The target is an acyl carrier protein from Vallitalea.

Target sequence: MENMEIEKKVISIVEDYLDDENIEINKESNLRVDTGINSMVLISMILKFEDTFMITIDDDDIPKMITVNDIVTYIGEKLN

Starting binder sequence: SPLTPEERKEEGKEMVEKYRDVLKEILDEKAGLRIEIRVIGDSPFLVLKDKDGNPLLVERVREDPEEVIKPIISFIDKLELQ

Predicted structure:
Amino acid sequence: MENMEIEKKVISIVEDYLDDENIEINKESNLRVDTGINSMVLISMILKFEDTFMITIDDDDIPKMITVNDIVTYIGEKLN
Amino acid sequence: SPLTPEERKEEGKEMVEKYRDVLKEILDEKAGLRIEIRVIGDSPFLVLKDKDGNPLLVERVREDPEEVIKPIISFIDKLELQ
């Protein structure tokens, strides 16, 4: 799966979990500060990423995922 | 000092066993429902899953078990009405 396809799917998933459709999401978006997502929503998104990409995300790696690009990079590495 | 992620995971495992006994009757009627613990930083979360592994409900693990059990029971009761 190409990196651009991963990015599109990640952004779509993040947008599905947002309450405010006026928030624009891109690679530089901070998942917590720019979106207001709390830890409950974050774990729910992680579960959705695991299911969508058929990967396992290590719990210890989750705090390291600050931006959308961090998630995209991580998923790309897992799919390699 | 605060608990480490490993200590939080161990607390979550103890909590799962406690909840399994309480939820047994309901879970037996919905064969295949499972509970697991996921951790973000130092915060453990209880995840209820169906038989296919799809997450159904996520709750923060808390020191008072009743605050965690009530939403789970309410959710499971709603599943039975379907």

All structures and binding effects described here are computed predictions, not experimental findings.

## Round 1: Position 60

Arg60Gly removes a side chain on the binder's third strand that grazes target Ser39 and Met40. Against the starting design, the first baseline, it likely loses on binding. The variant has no reliable modelled pose. Such light contacts do not explain the loss, although flexible glycine may destabilize the strand.

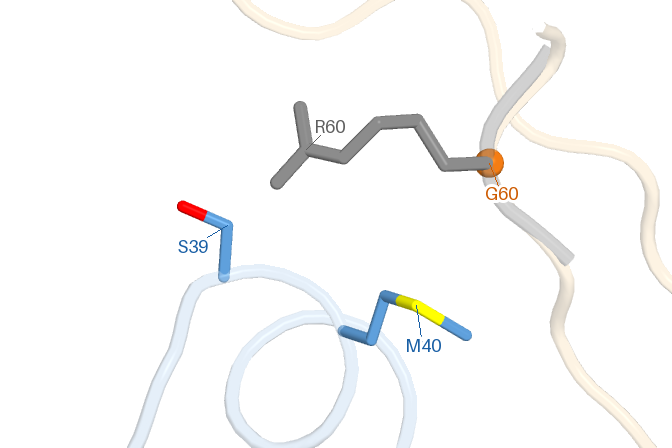
Arg60Gly near target Ser39 and Met40, with the old side chain in gray, the new in orange and target residues in blue. The close-ups each come from a single predicted structure, whose polar contacts are dashed; only those that persist from model to model count as bonds in the text.

## Round 2: Positions 3, 55 and 60

In Leu3Pro + Pro55Ala + Arg60Glu, loop residue Leu3 has no steady target contact, Pro55 rests against target Leu47, and Arg60 grazes target Ser39 and Met40. Predicted affinity is about maintained, and the baseline stays. Pro3 remains out of contact, while Ala55 and Glu60 only brush target Leu47 and Met40, respectively. Tolerance of a charge reversal suggests that position 60 need not be positive in this design.

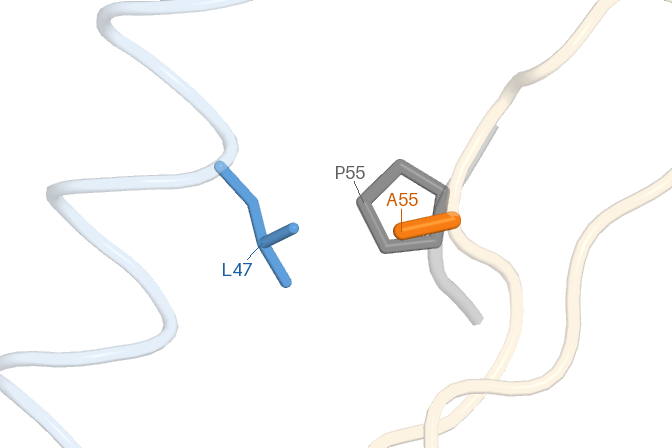
Pro55Ala beside target Leu47.

## Round 3: Position 41

Gly41Glu adds an acidic side chain to a binder loop that only brushes target Pro63. The variant is predicted to bind more tightly and becomes the baseline. Glu41 lies against target Arg32 and forms a salt bridge with it, while binder Arg60 gains a hydrogen bond to target Ser39. The gain probably comes from pairing with a positive charge that glycine leaves unused.

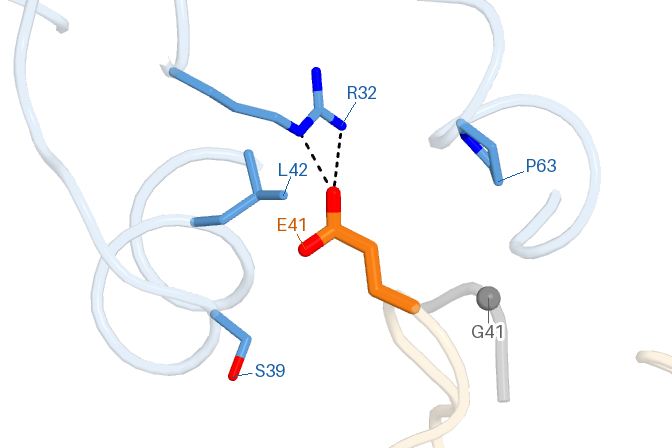
Gly41Glu with target Arg32, Ser39, Leu42 and Pro63.

## Round 4: Positions 9, 38, 40 and 58

Lys9Leu + Arg38Gln + Ile40Leu + Val58Ile alters charged and hydrophobic contacts. Lys9, on the binder's first helix, forms a salt bridge with target Asp59. Arg38, on the first strand, bridges target Glu50 and Asp59, hydrogen-bonds to the target's Ile57 backbone and lies against its Ile43. Binder Ile40 touches target Leu42, Ile43 and Ile62, and binder Val58 touches target Met40 and Ile43.

The effect is a large reduction in predicted binding, with no dependable pose. Removing both positive charges from an acidic patch is a plausible cause, though no swap is isolated.

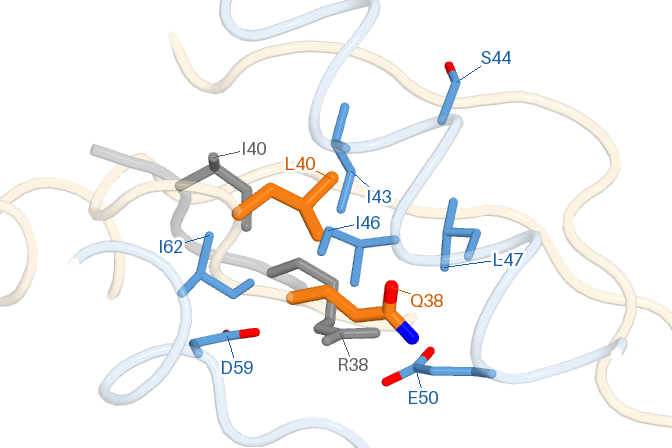
Arg38Gln and Ile40Leu overlaid on the baseline pose, near target Ile43, Glu50, Asp59 and Ile62.

## Round 5: Positions 5, 38 and 60

Pro5Leu + Arg38Glu + Arg60Gln replaces a helix proline with no steady target contact, the arginine bridging target Glu50 and Asp59, and the arginine bonded to target Ser39. Against the baseline, it likely loses heavily on binding. Its placement is uncertain, but Glu38 would face two like charges, and repulsion may account for the loss.

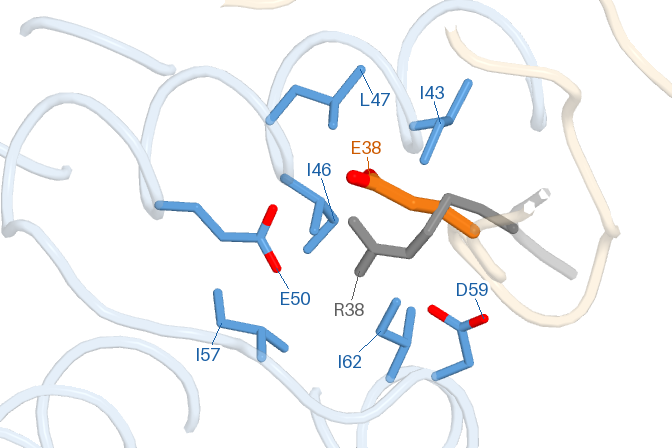
Arg38Glu overlaid on the baseline pose, near target Glu50, Ile57 and Asp59.

## Round 6: Positions 5, 9, 55 and 60

Pro5Ala + Lys9Trp + Pro55Glu + Arg60Tyr changes the noncontacting Pro5 and the binder's partners for target Asp59, Leu47 and Ser39, respectively. Predicted affinity worsens sharply, and no convincing complex emerges. Bulky aromatics may fit poorly at these polar contacts, and glutamate may not suit a site beside leucine, but the effects cannot be separated.

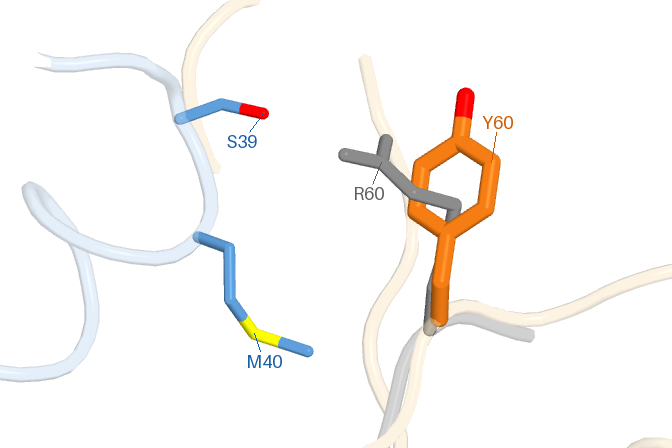
Arg60Tyr overlaid on the baseline pose, near target Ser39 and Met40.

## Round 7: Positions 5, 36, 40 and 44

In Pro5Val + Glu36Val + Ile40Leu + Pro44Ile, only Ile40 starts with steady contacts, to target Leu42, Ile43 and Ile62. The variant is expected to bind more tightly, and all four swaps enter the baseline.

Leu40 keeps those contacts and also reaches target Ser39. Val5 now meets target Asp60, and binder Val39 settles against target Asp59, to which its backbone already hydrogen-bonds. Val36 and Ile44 make no steady target contact, but their beta-branched side chains suit strands. Closer packing and a steadier sheet could both contribute.

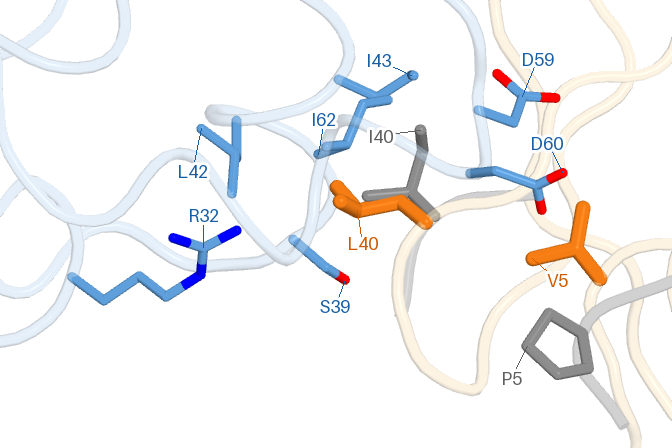
Ile40Leu and Pro5Val with target Ser39, Leu42, Ile43, Asp60 and Ile62.

## Round 8: Position 37

Ile37Val shortens a first-strand residue that only skims target Asp59. In the model, this leaves binding much as it was, and the swap is not kept. Val37 makes the same faint contact, so the extra methyl group appears to matter little.

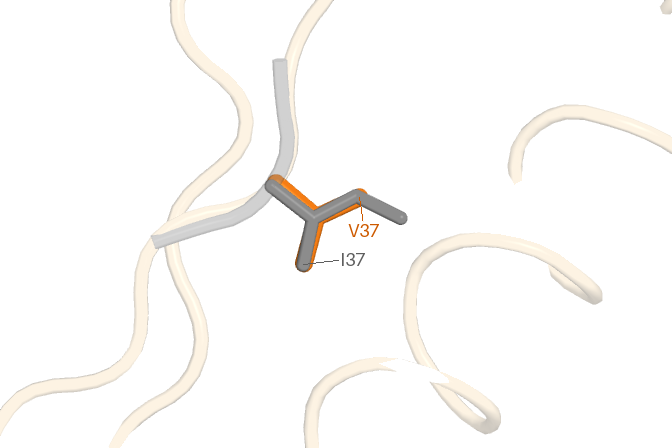
Ile37Val, with no target residue close enough to be drawn.

## Round 9: Positions 5, 9, 38 and 45

Val5Ile + Lys9Met + Arg38Leu + Phe45Tyr alters the contact with target Asp60, both partners of the target's Glu50 and Asp59 patch, and a second-strand ring resting on target Ser39, Met40 and Ile43. Against the baseline, it likely loses by a wide margin. No trustworthy pose results. Methionine and leucine cannot form salt bridges, which may suffice to explain this, so the effect of tyrosine's hydroxyl is unresolved.

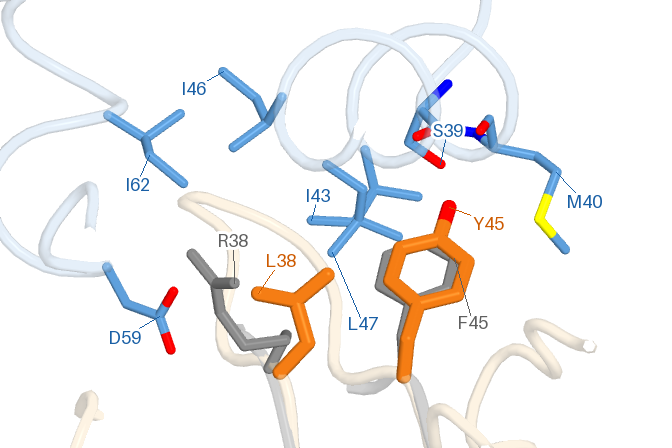
Arg38Leu and Phe45Tyr overlaid on the baseline pose, near target Met40, Ile43 and Asp59.

## Round 10: Positions 38, 39 and 58

Arg38Lys + Val39Ala + Val58Ile changes the arginine bridging target Glu50 and Asp59, the neighboring valine against target Asp59, and the valine touching target Met40. Predicted affinity falls steeply, and the binder cannot be placed reliably. Lysine keeps the charge but lacks arginine's broad guanidinium group, which can engage several acceptors at once. Charge alone may be insufficient, although either valine swap could also be responsible.

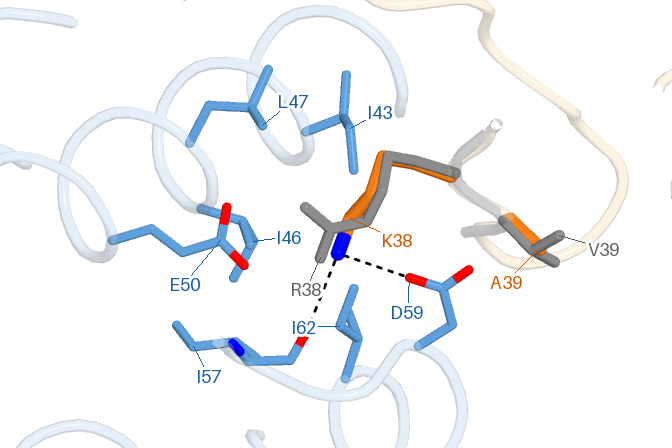
Arg38Lys and Val39Ala with target Ile43, Glu50, Ile57 and Asp59.

## Round 11: Positions 38, 41 and 55

Arg38Ser + Glu41Asp + Pro55Ala shortens the binder's partners for the target's acidic patch, Arg32 and Leu47, respectively. The variant is predicted to bind far more loosely and has no well-defined pose. Ser38 is the leading suspect, being neutral and too short to span the patch, whereas Asp41 keeps its charge and Ala55 is tolerated in round 2.

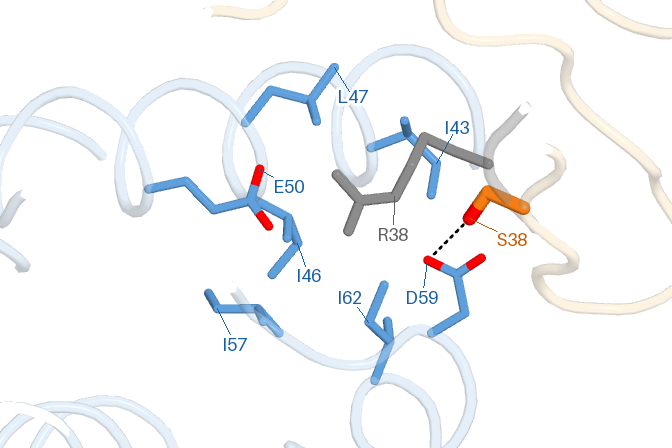
Arg38Ser with target Glu50, Ile57 and Asp59.

## Round 12: Positions 5, 38, 41 and 45

Val5Ala + Arg38His + Glu41Leu + Phe45Arg affects the contact with target Asp60, the salt bridges to target Glu50, Asp59 and Arg32, and the ring against target Met40 and Ile43. The result is a large cut in computed binding, with the pose unresolved. Mostly neutral histidine and nonpolar leucine would forfeit salt bridges, while Arg45 would put a charge on a hydrophobic surface. Any of these could contribute.

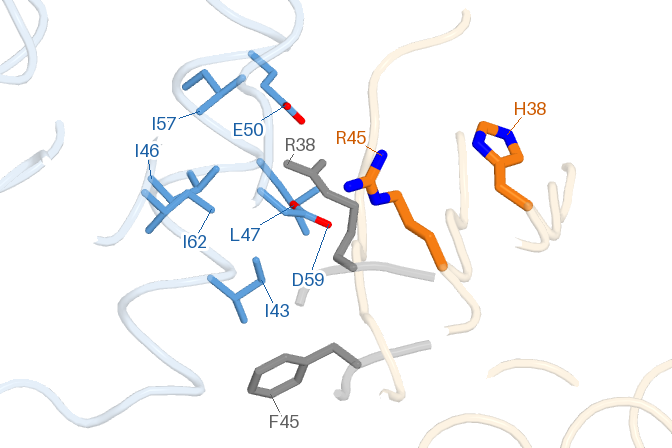
Phe45Arg and Arg38His overlaid on the baseline pose, near target Ile43, Glu50 and Asp59.

## Round 13: Positions 37, 38 and 40

Ile37Thr + Arg38Ala + Leu40Phe reworks the first strand, where Ile37 skims target Asp59, Arg38 bridges the acidic patch, and Leu40 sits among target Ser39, Leu42, Ile43 and Ile62. Against the baseline, it likely loses substantially on binding. No credible pose is found. Alanine cannot reproduce arginine's bonds, and phenylalanine may crowd a site that accommodates leucine and isoleucine.

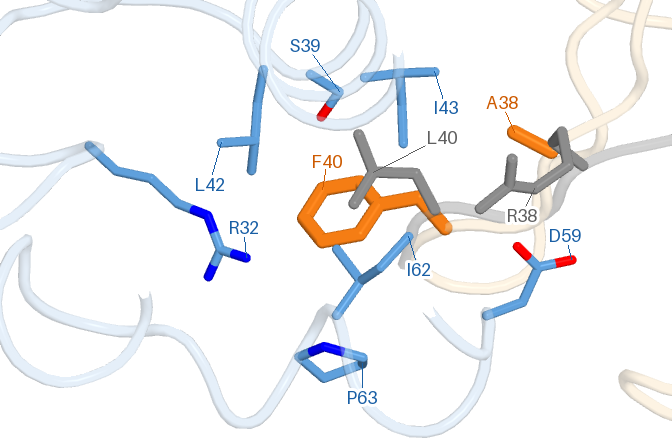
Leu40Phe and Arg38Ala with target Leu42, Ile43, Asp59 and Ile62.

## Round 14: Positions 5, 45 and 60

Val5Thr + Phe45Thr + Arg60Glu replaces the valine against target Asp60, the ring on target Ser39, Met40 and Ile43, and the arginine bonded to target Ser39. Predicted affinity is much worse, and the pose is uncertain even with binder Arg38 intact. Small, polar Thr45 probably leaves the hydrophobic surface poorly covered. Glu60 is tolerated in round 2, but would now cost a hydrogen bond gained since then.

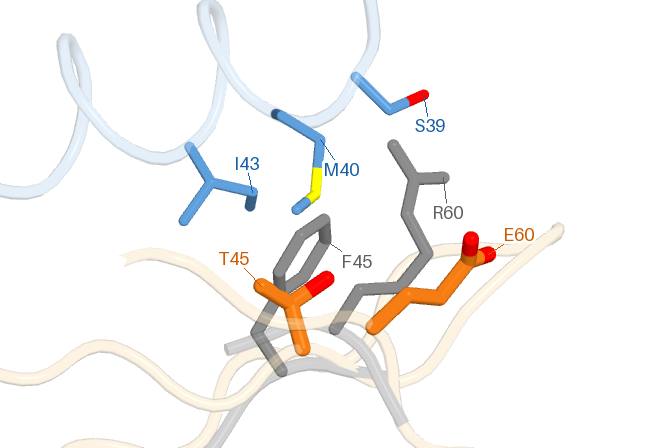
Phe45Thr and Arg60Glu with target Ser39, Met40 and Ile43.

## Round 15: Position 9

Lys9Asn replaces the helix residue that forms a salt bridge with target Asp59. The variant is predicted to bind more loosely and is not kept. Asn9 has no steady target contact, and binder Val5 loses its contact with target Asp60. Asparagine seems too short to hold this part of the helix against the target.

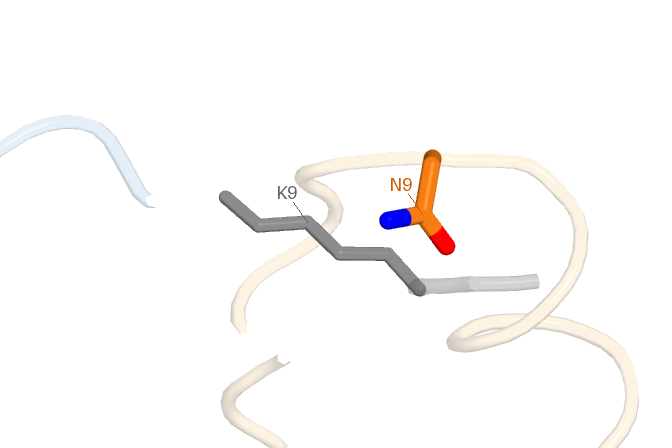
Lys9Asn, with the old binder overlaid on the new pose and no target residue close enough to be drawn.

## Round 16: Positions 9, 26 and 55

Lys9Gln + Ile26Leu + Pro55Ala changes the same partner of target Asp59, a helix residue with no steady target contact, and the proline against target Leu47. Together they boost predicted binding, and all three join the baseline.

Gln9 hydrogen-bonds to target Asp59, which binder Val5 now also touches. Leu26 stays out of contact, and Ala55 only brushes target Leu47. Glutamine is one methylene longer than asparagine, suggesting that reach and hydrogen bonding matter more than charge at position 9. No single swap can be credited with the gain.

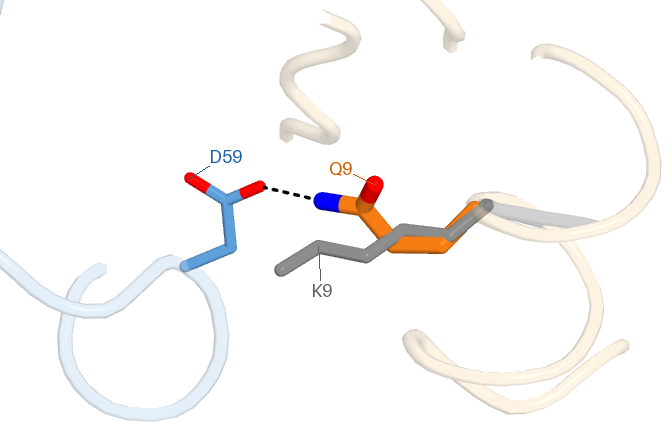
Lys9Gln beside target Asp59.

## Round 17: Positions 9, 38, 41 and 43

Gln9Met + Arg38Gln + Glu41Lys + Ser43Gly replaces the residues bonded to the target's acidic patch and Arg32, along with a second-strand serine that grazes target Ser39. Against the baseline, it likely loses by a large margin, and no reliable complex is modelled. Met9 and Gln38 would weaken the polar network around target Asp59, and Lys41 may repel target Arg32.

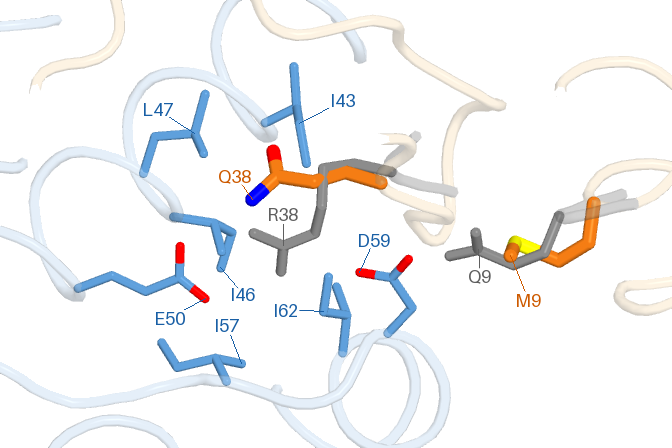
Arg38Gln and Gln9Met overlaid on the baseline pose, near target Glu50, Ile57 and Asp59.

## Round 18: Positions 37, 41 and 47

Ile37Val + Glu41Asp + Val47Ala shortens the residue skimming target Asp59, the salt-bridge partner of target Arg32, and a second-strand valine against target Leu47. Predicted affinity improves, and all three swaps are kept.

Asp41 retains the salt bridge and adds a hydrogen bond to target Ser39, while Val37 still only skims target Asp59. Ala47 makes slight contact with target Leu47, but binder Val36 and Lys49 now lie against that leucine, and binder Asp52 gains a backbone hydrogen bond with target Lys48. The smaller alanine may let its neighbors approach. Since Ile37Val alone changes little in round 8, the other two swaps are the likelier contributors.

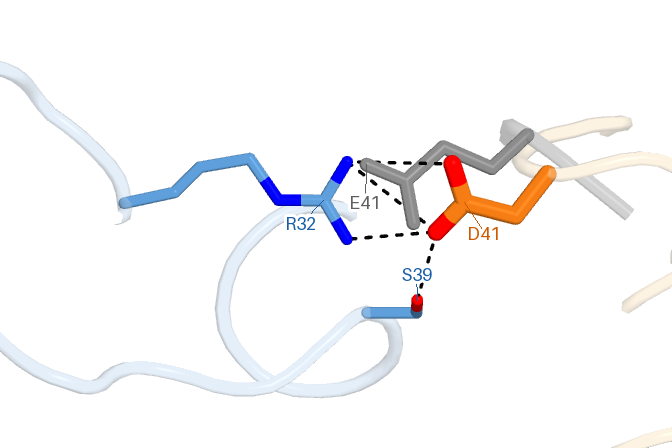
Glu41Asp with target Arg32 and Ser39.

## What the predictions favor

The round 18 design is the best overall, with a confidently modelled interface and far better predicted binding than the start.

Final binder sequence: SPLTVEERQEEGKEMVEKYRDVLKELLDEKAGLRIVVRVLDDSIFLALKDKDGNALLVERVREDPEEVIKPIISFIDKLELQ

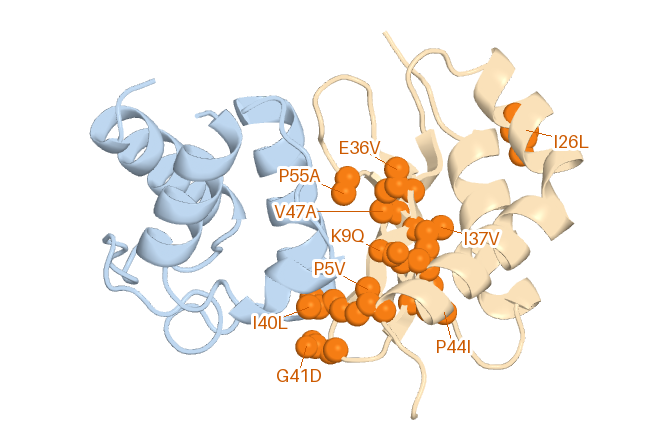
The final complex, with the target in pale blue, the binder in pale orange and side chains that differ from the start as orange spheres.

The predictions favor a hydrophobic center flanked by matched polar groups. Binder Leu40, Phe45 and Val58 cover the target surface formed by Met40, Leu42, Ile43 and Ile62, which appears to suit medium aliphatic side chains at 40 and 58 and an aromatic ring at 45. Binder Val36 and Lys49 meet target Leu47 beside the small Ala47. At the rim, binder Ala55 touches target Ser44, and binder Asp52 and Asn54 hydrogen-bond to target Lys48.

The target's Glu50 and Asp59 patch favors arginine at binder position 38. Every variant lacking it fares far worse in the model, although each also carries other swaps. Target Asp59 also engages the backbone of binder Val39 and a long hydrogen-bond donor, glutamine or lysine, at position 9, while binder Val5 rests on target Asp60. Target Arg32 favors an acid at binder position 41, where aspartate also reaches target Ser39.

The clearest swaps to avoid are glycine at binder position 60 and asparagine at 9, each of which lowers predicted binding on its own. Combined swaps also argue against replacing Arg38, putting small polar or charged residues at 45, and removing the negative charge at 41.